The starting design is a helical minibinder of 64 residues, set against a DinB family protein from Cytophagales.

Target sequence: MQALQNIYKTRENFIRLLNSLDEEAINRIPYGFNNNIIWNFGHIIVTQQLICYKLSSLPMYVDAQMVDSYRKGTKPQGIVSVEEIETFKQMALNTMDQMEEDLKQRRFQQFQPYTAETFGIRLNNFEEAVGFNAVHEAMHLGYALALNKAVLRELQPSS

Starting binder sequence: MARRYSDMTPEERERLIERFEERLEANGGDAAAAFAEFPLDHADEGLDQDAYLMIFWELFQRRR

Predicted starting complex, target first:
């Protein structure tokens, strides 16, 4: 499934971005923005689980606290530590490995049709959900790259 | 205080789409590069994140 490979690649690139930055940069909300790089990373993990697992009536691999912190409509609530960032990197890879295995085991047997209200798109089946999710994660990586440019400009000592 | 996409008139939405298309052309059709620059270019306008995601999504749908 090409969409699955696209999600893996996006997450690898997002992790590469995170690895290039320190805790301060990852947590910073720069002028003109309403969230930070780490929120966007947590958000793609949570959204993939909601769209692919919850809508398939399967248990998610993220807990309710993670969902409540990073789902659509939330914003950063405080500093995410280096240790927690490393946990998120592992979670991002582990959740995709789990999805690949669940696909091999044919665990995606039913799907609750869902309208993504913000985007005005109806997701009628699992394949449509995975395809939308791949684009959604890429959009959030792109937004994180914009955050990165803004953050690095603000952290330069000679403004 | 951030403006959402739903708070914008159709004319405002189309104007943002046109500006994103200009950024895309300036980047030689590289959508990832254009999208990484676009929120920074409009940082003073008080737009919510969803406005930028919706502009990207709409342009993506038009070019399919």
């Amino acid at each position: 499934m090409q969409a699955l490979q696209n999600i893996y690649k996006t997450r690898e690139n997002f992790i590469r971005l995170l690895n290039s930055l320190d805790e301060e940069a990852i947590n910073r909300i720069p002028y003109g923005f309403n969230n930070n790089i780490i929120w966007n990373f947590g958000h793609i993990i949570v959204t993939q689980q909601l769209i692919c697992y919850k809508l398939s009536s399967l248990p998610m691999y993220v807990d309710a606290q993670m969902v409540d912190s990073y789902r659509k409509g939330t914003k950063p609530q405080g500093i995410v530590s280096v240790e927690e960032i490393e946990t998120f990197k592992q979670m991002a890879l582990n959740t995709m490995d789990q999805m690949e295995e669940d696909l091999k085991q044919r665990r995606f047997q039913q799907f609750q049709p869902y309208t993504a209200e913000t985007f005005g798109i109806r997701l009628n089946n699992f394949e449509e959900a995975v395809g939308f999710n791949a684009v959604h994660e890429a959009m959030h990586l792109g937004y994180a790259l914009a955050l990165n440019k803004a953050v690095l400009r603000e952290l330069q000592p000679s403004s | 205080m951030a403006r959402r996409y739903s708070d914008m008139t159709p004319e405002e939405r189309e104007r943002l789409i046109e500006r994103f298309e200009e950024r895309l052309e300036a980047n030689g059709g590289d959508a990832a590069a254009a999208f990484a620059e676009f929120p920074l270019d409009h940082a003073d306008e008080g737009l919510d994140q969803d406005a930028y995601l919706m502009i990207f999504w709409e342009l993506f749908q038009r070019r399919r």

The binder meets a largely helical surface with its second and third helices. From helix 2, F35, A36, P39 and L40 cover the target's M139 to A150 stretch, and E37 pairs with the target's K149. From helix 3, L53, M54, F56 and W57 rest on a hydrophobic patch around the target's F119 and M139, while Q49 hydrogen-bonds to the target's N35 and N40. All structures and outcomes here are computed predictions, untested by experiment.

## Mutant 1: M54Y

The binder's M54, in helix 3, lies against the target's T118 and F119. With tyrosine there, the design ranks worse, and methionine stays. Y54 finds no lasting partner, and the binder's D44 and W57 lose hydrogen bonds to the target, although its D50 gains a salt bridge to the target's K72. A rigid ring probably cannot settle where the flexible chain did.

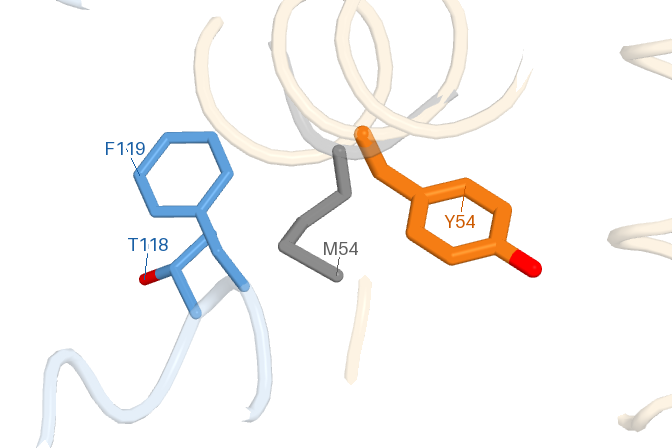
M54Y beside the target's T118 and F119, with the old side chain gray, the new one orange and target residues blue. The close-ups each come from a single predicted structure, whose polar contacts are dashed; the text counts only contacts that most of the models share.

## Mutant 2: I55V

This swap shortens a helix 3 residue that has no consistent contact with the target. Predicted binding is stronger, and V55 is carried forward. Valine makes no steady contact either, so the interface does not explain the gain.

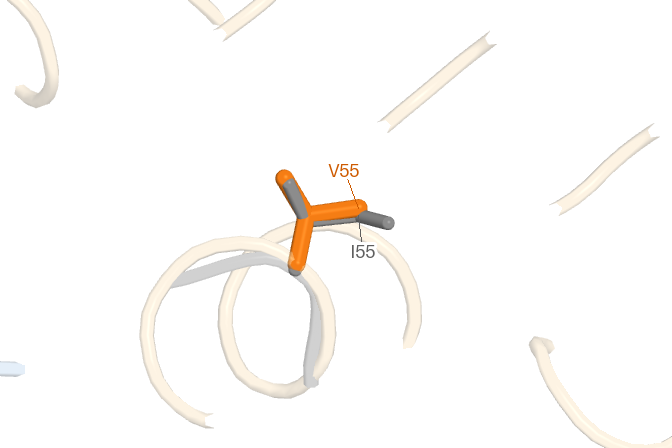
I55V, with no target residue near enough to be drawn.

## Mutant 3: F35K and Q49E

Two charges enter together. In helix 2, F35 covers the target's M139, G142 and Y143; in helix 3, Q49 bonds to the target's N35 and N40 and leans on its Y143. The mutant ranks far worse, and both swaps are dropped. No reliable binding mode is predicted. Burying a lysine or losing the amide's hydrogen bonds could each be costly, and this pair cannot separate them.

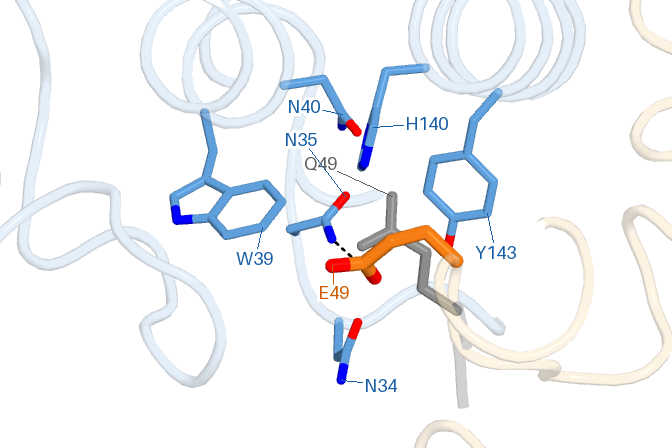
Q49E among the target's N35, W39, N40, H140 and Y143.

## Mutant 4: L53F

The binder's L53 sits among the target's F119, M139 and H140. Phenylalanine lowers the predicted affinity, so leucine remains. The ring keeps those neighbours and reaches the target's Y143, but the binder's W57 loses touch with the target's M139. The stiff, bulky side chain may disturb the packing around it.

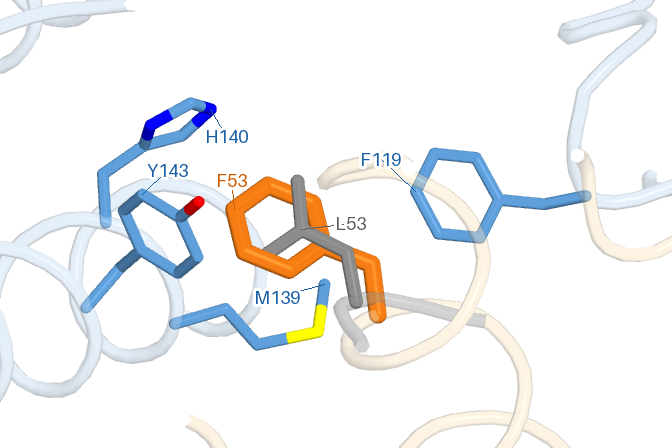
L53F with the target's F119, M139, H140 and Y143.

## Mutant 5: P39I

P39, in binder helix 2, touches the target's F33, Y143 and A146. The isoleucine mutant ranks far higher and becomes the best design so far. I39 has the same partners, but contacts shift elsewhere: the binder's A36 reaches the target's A146 and its D50 pairs with the target's K72, while its E37 salt bridge, W57 hydrogen bond and F35 contact with the target's Y143 lapse. Isoleucine plausibly fills this hydrophobic spot better, and it restores a backbone NH that may steady the helix.

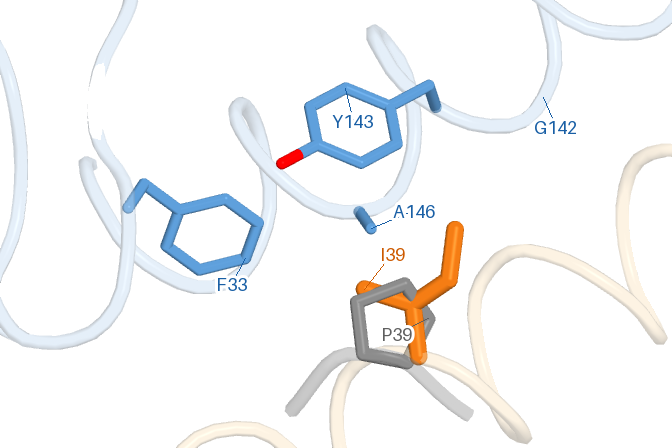
P39I next to the target's F33, G142, Y143 and A146.

## Mutant 6: F35E and I39K

Both swaps put charges on helix 2, where F35 lies over the target's M139 and G142, and I39 meets the target's F33, Y143 and A146. Predicted binding is far weaker, and neither is kept. The mutant has no dependable placement on the target. Charged groups probably cannot shed their water to enter this nonpolar surface, though the share of each swap is unknown.

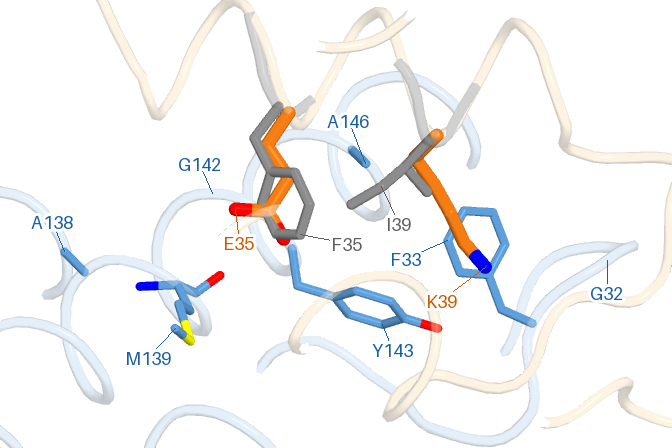
I39K and F35E laid onto the earlier design's pose, near the target's F33, M139, G142, Y143 and A146.

## Mutant 7: E37D

In the best design so far, E37 of helix 2 only grazes the target's K149. Shortening it to aspartate leaves the ranking about level, and glutamate stays. D37 does form a salt bridge with that lysine, but such a pair probably earns little when water competes for both charges.

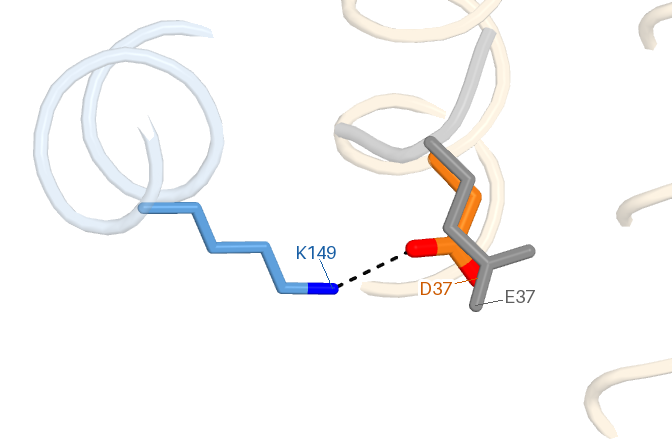
E37D and the target's K149.

## Mutant 8: A32E

The small A32 of helix 2 just brushes the target's G142 and L145. Predicted affinity is higher with glutamate, which is carried forward. E32 lies along the target's A138, L141 and G142 without forming a salt bridge. Its longer stem likely covers surface that alanine could not reach, while the charged tip may stay in water.

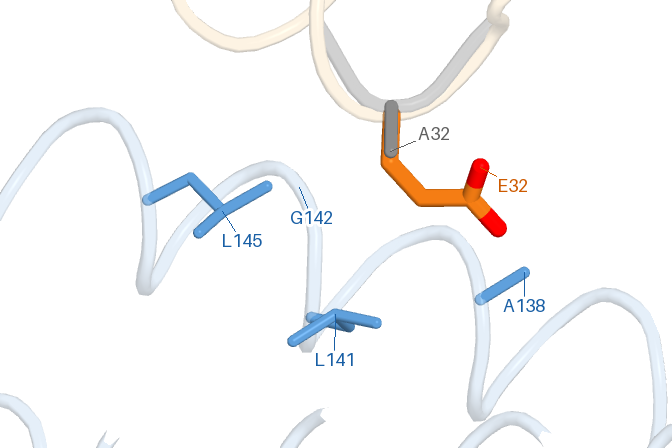
A32E with the target's A138, L141, G142 and L145.

## Mutant 9: E18Q and Y52W

The binder's E18, in helix 1, has no regular target partner, and its Y52, in helix 3, has only slight contact with the target's Y143. Together the swaps rank better, and both are kept. Q18 stays clear of the target, whereas W52 rests against its Y143. The binder's F56 also gains the target's A138, and its I39 loses the target's F33. The broader indole ring is a plausible cause, but neither swap is tested alone.

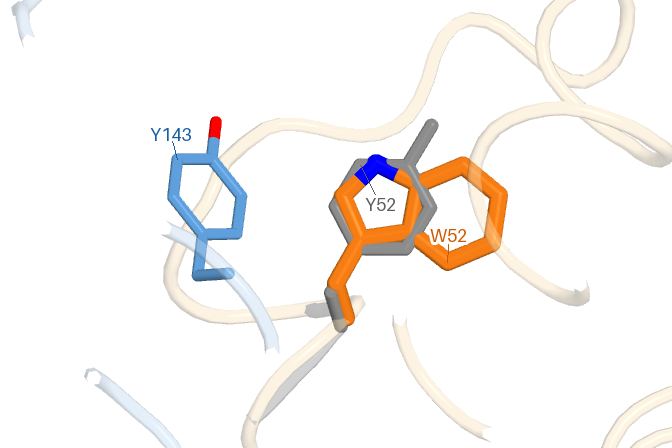
Y52W beside the target's Y143.

## Mutant 10: F60H

F60, late in binder helix 3, by now makes no sustained contact with the target. Histidine gives much the same predicted binding and is not adopted. H60 touches the target's V135, while the binder's F56 loses the target's A138. This position seems peripheral enough to accept either ring.

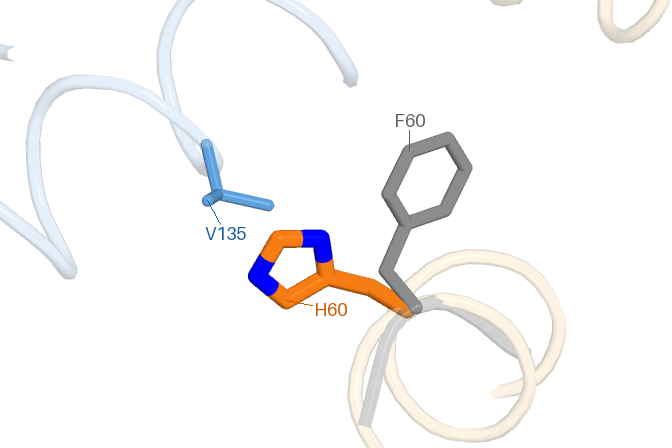
F60H near the target's V135.

## Mutant 11: Q49E

This time the swap comes alone, at the binder glutamine that bonds to the target's N35 and N40 and touches its Y143. The design ranks far lower, so Q49 is retained. E49 still meets the tyrosine, but both hydrogen bonds vanish, and regained contacts at the binder's E37 and I39 do not compensate. Glutamate has nearly the same shape but cannot donate a hydrogen bond, and probably leaves a charge poorly satisfied. This swap could account for much of the loss in mutant 3, leaving the effect of F35K unknown.

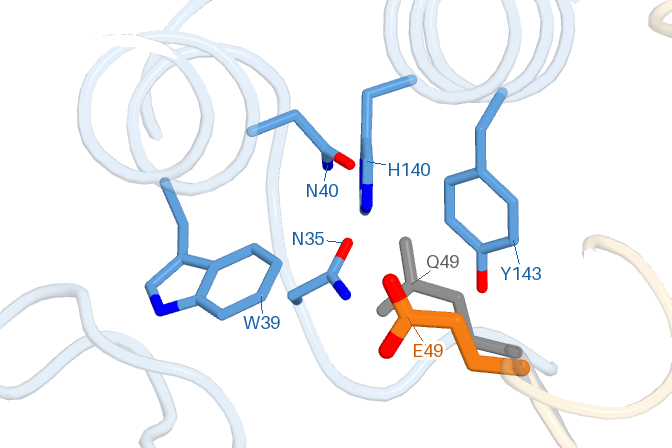
Q49E surrounded by the target's N35, W39, N40, H140 and Y143.

## Mutant 12: L40V

L40 of helix 2 leans on the target's A146 and K149. Predicted affinity hardly moves with valine, and leucine stays. V40 holds the same partners, suggesting that a smaller hydrophobic side chain is enough here.

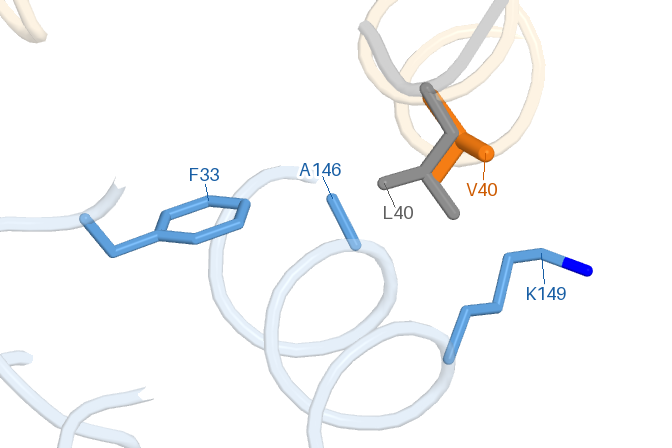
L40V with the target's F33, A146 and K149.

## Mutant 13: A33V

The binder's A33, also in helix 2, skims the target's L145. The valine mutant ranks about the same and is set aside. V33 comes into no firmer contact, so its added bulk apparently does little for the interface.

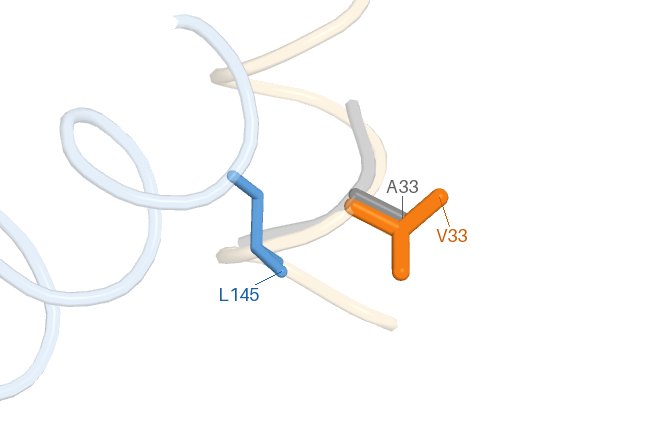
A33V near the target's L145.

## Mutant 14: L53M

Methionine replaces the binder leucine lodged among the target's F119, M139 and H140. Predicted binding is essentially unchanged, and L53 remains. M53 adds the target's Y143, which the binder's W52 gives up. Phenylalanine reached that tyrosine too, yet ranked worse, so this site seems to prefer an adaptable, nonaromatic chain over a rigid ring.

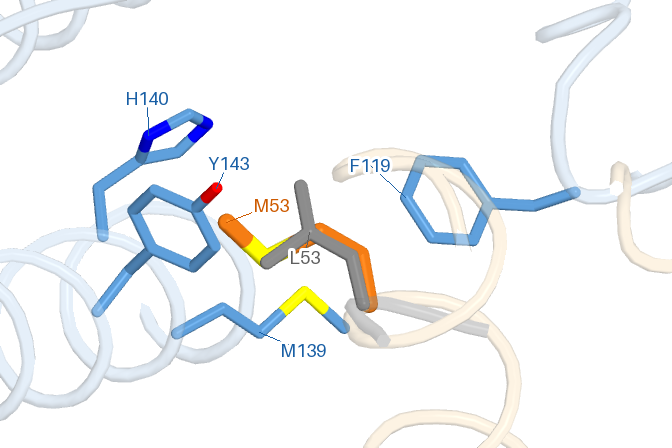
L53M amid the target's F119, M139, H140 and Y143.

## Mutant 15: W57F

W57 of helix 3 spreads across the target's F119, I121, F132, V135 and M139. With phenylalanine the ranking holds about steady, and tryptophan is kept. F57 retains all of these except the valine. The indole's hydrogen bond to the target backbone has already lapsed, so aromatic packing is probably what counts, and the smaller ring supplies most of it.

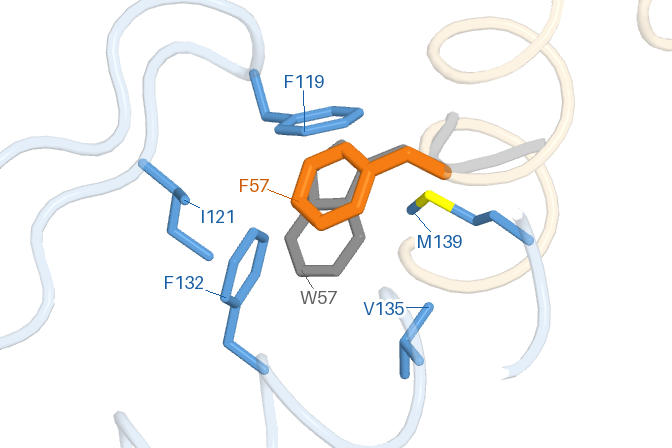
W57F against the target's F119, I121, F132, V135 and M139.

## Mutant 16: E32K

This swap reverses the charge of the binder residue lying along the target's A138, L141 and G142. Predicted binding is weaker, so E32 stays. K32 keeps the same neighbours, but the binder's F56 loses the target's V135 and A138, while its I39 and F60 pick up contacts. Length alone is apparently not enough. Charge or a small shift of the binder may matter, but the contacts do not settle which.

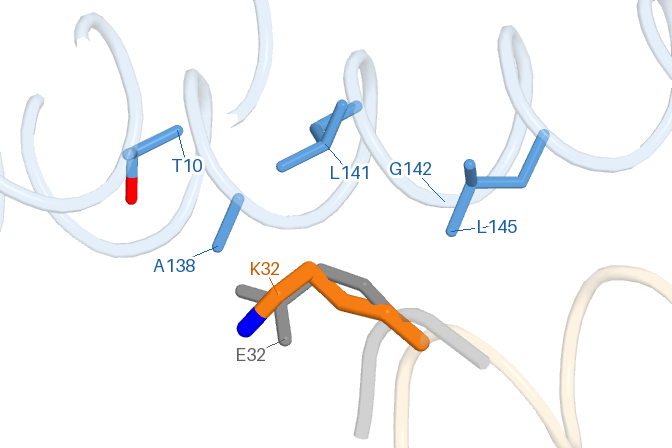
E32K with the target's T10, A138, L141, G142 and L145.

## Mutant 17: F56W

The binder's F56, in helix 3, rests on the target's V135, A138 and M139. Tryptophan makes no clear difference to predicted affinity and is not taken up. W56 loses the valine, and the binder's W57 loses the methionine, while its A36 gains the target's K149. The larger ring seems to rearrange the packing without improving it.

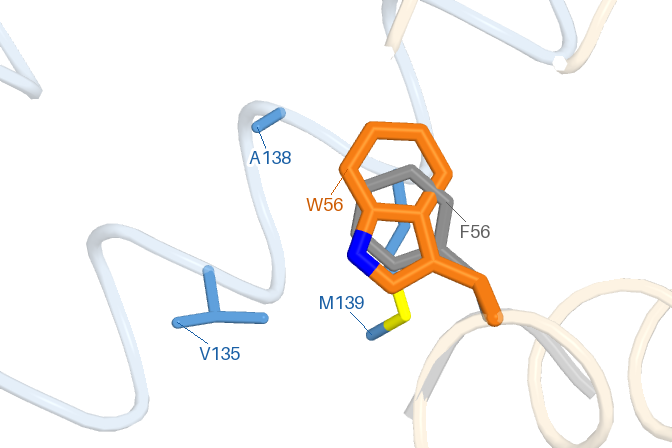
F56W beside the target's V135, A138 and M139.

## The resulting design

The best design overall is mutant 9, which carries E18Q, A32E, P39I, Y52W and I55V. It ranks far higher than the start, and its interface is predicted with confidence.

Final binder sequence: MARRYSDMTPEERERLIQRFEERLEANGGDAEAAFAEFILDHADEGLDQDAWLMVFWELFQRRR

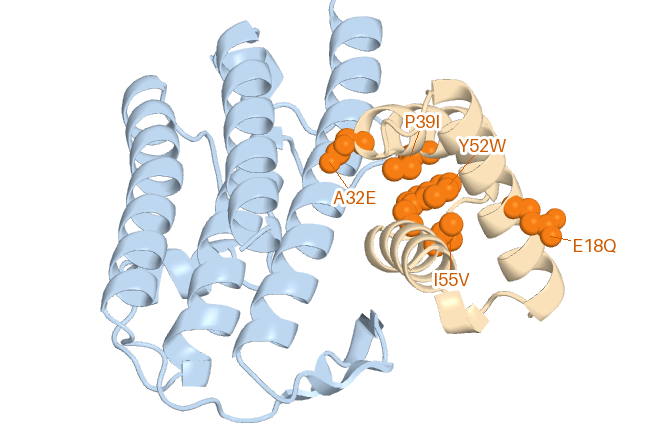
The final complex, with the target pale blue, the binder pale orange and the side chains that differ from the start as orange spheres.

## What the target wants

The predictions favor a hydrophobic face spanning two binder helices, anchored by a neutral amide at position 49 that bonds to the target's N35 and N40. On helix 2, they favor isoleucine over proline at 39, against the target's Y143 and A146, and glutamate over alanine or lysine at 32. F35 covers the target's M139 and G142, though it is never varied alone, and leucine or valine serves at 40.

On helix 3, the patch around the target's F119 and M139 is best matched by leucine or methionine at 53, methionine over tyrosine at 54, and phenylalanine or tryptophan at 56 and 57. Tryptophan at 52 is favored in company with Q18, and valine at 55 for reasons the contacts do not reveal. The swaps tried at 33, 37 and 60 matter little.

The predictions argue against a carboxylate at 49, charging 35 and 39 together, lysine at 32, and the aromatic rings tried at 53 and 54. An added contact or salt bridge does not by itself make predicted binding stronger.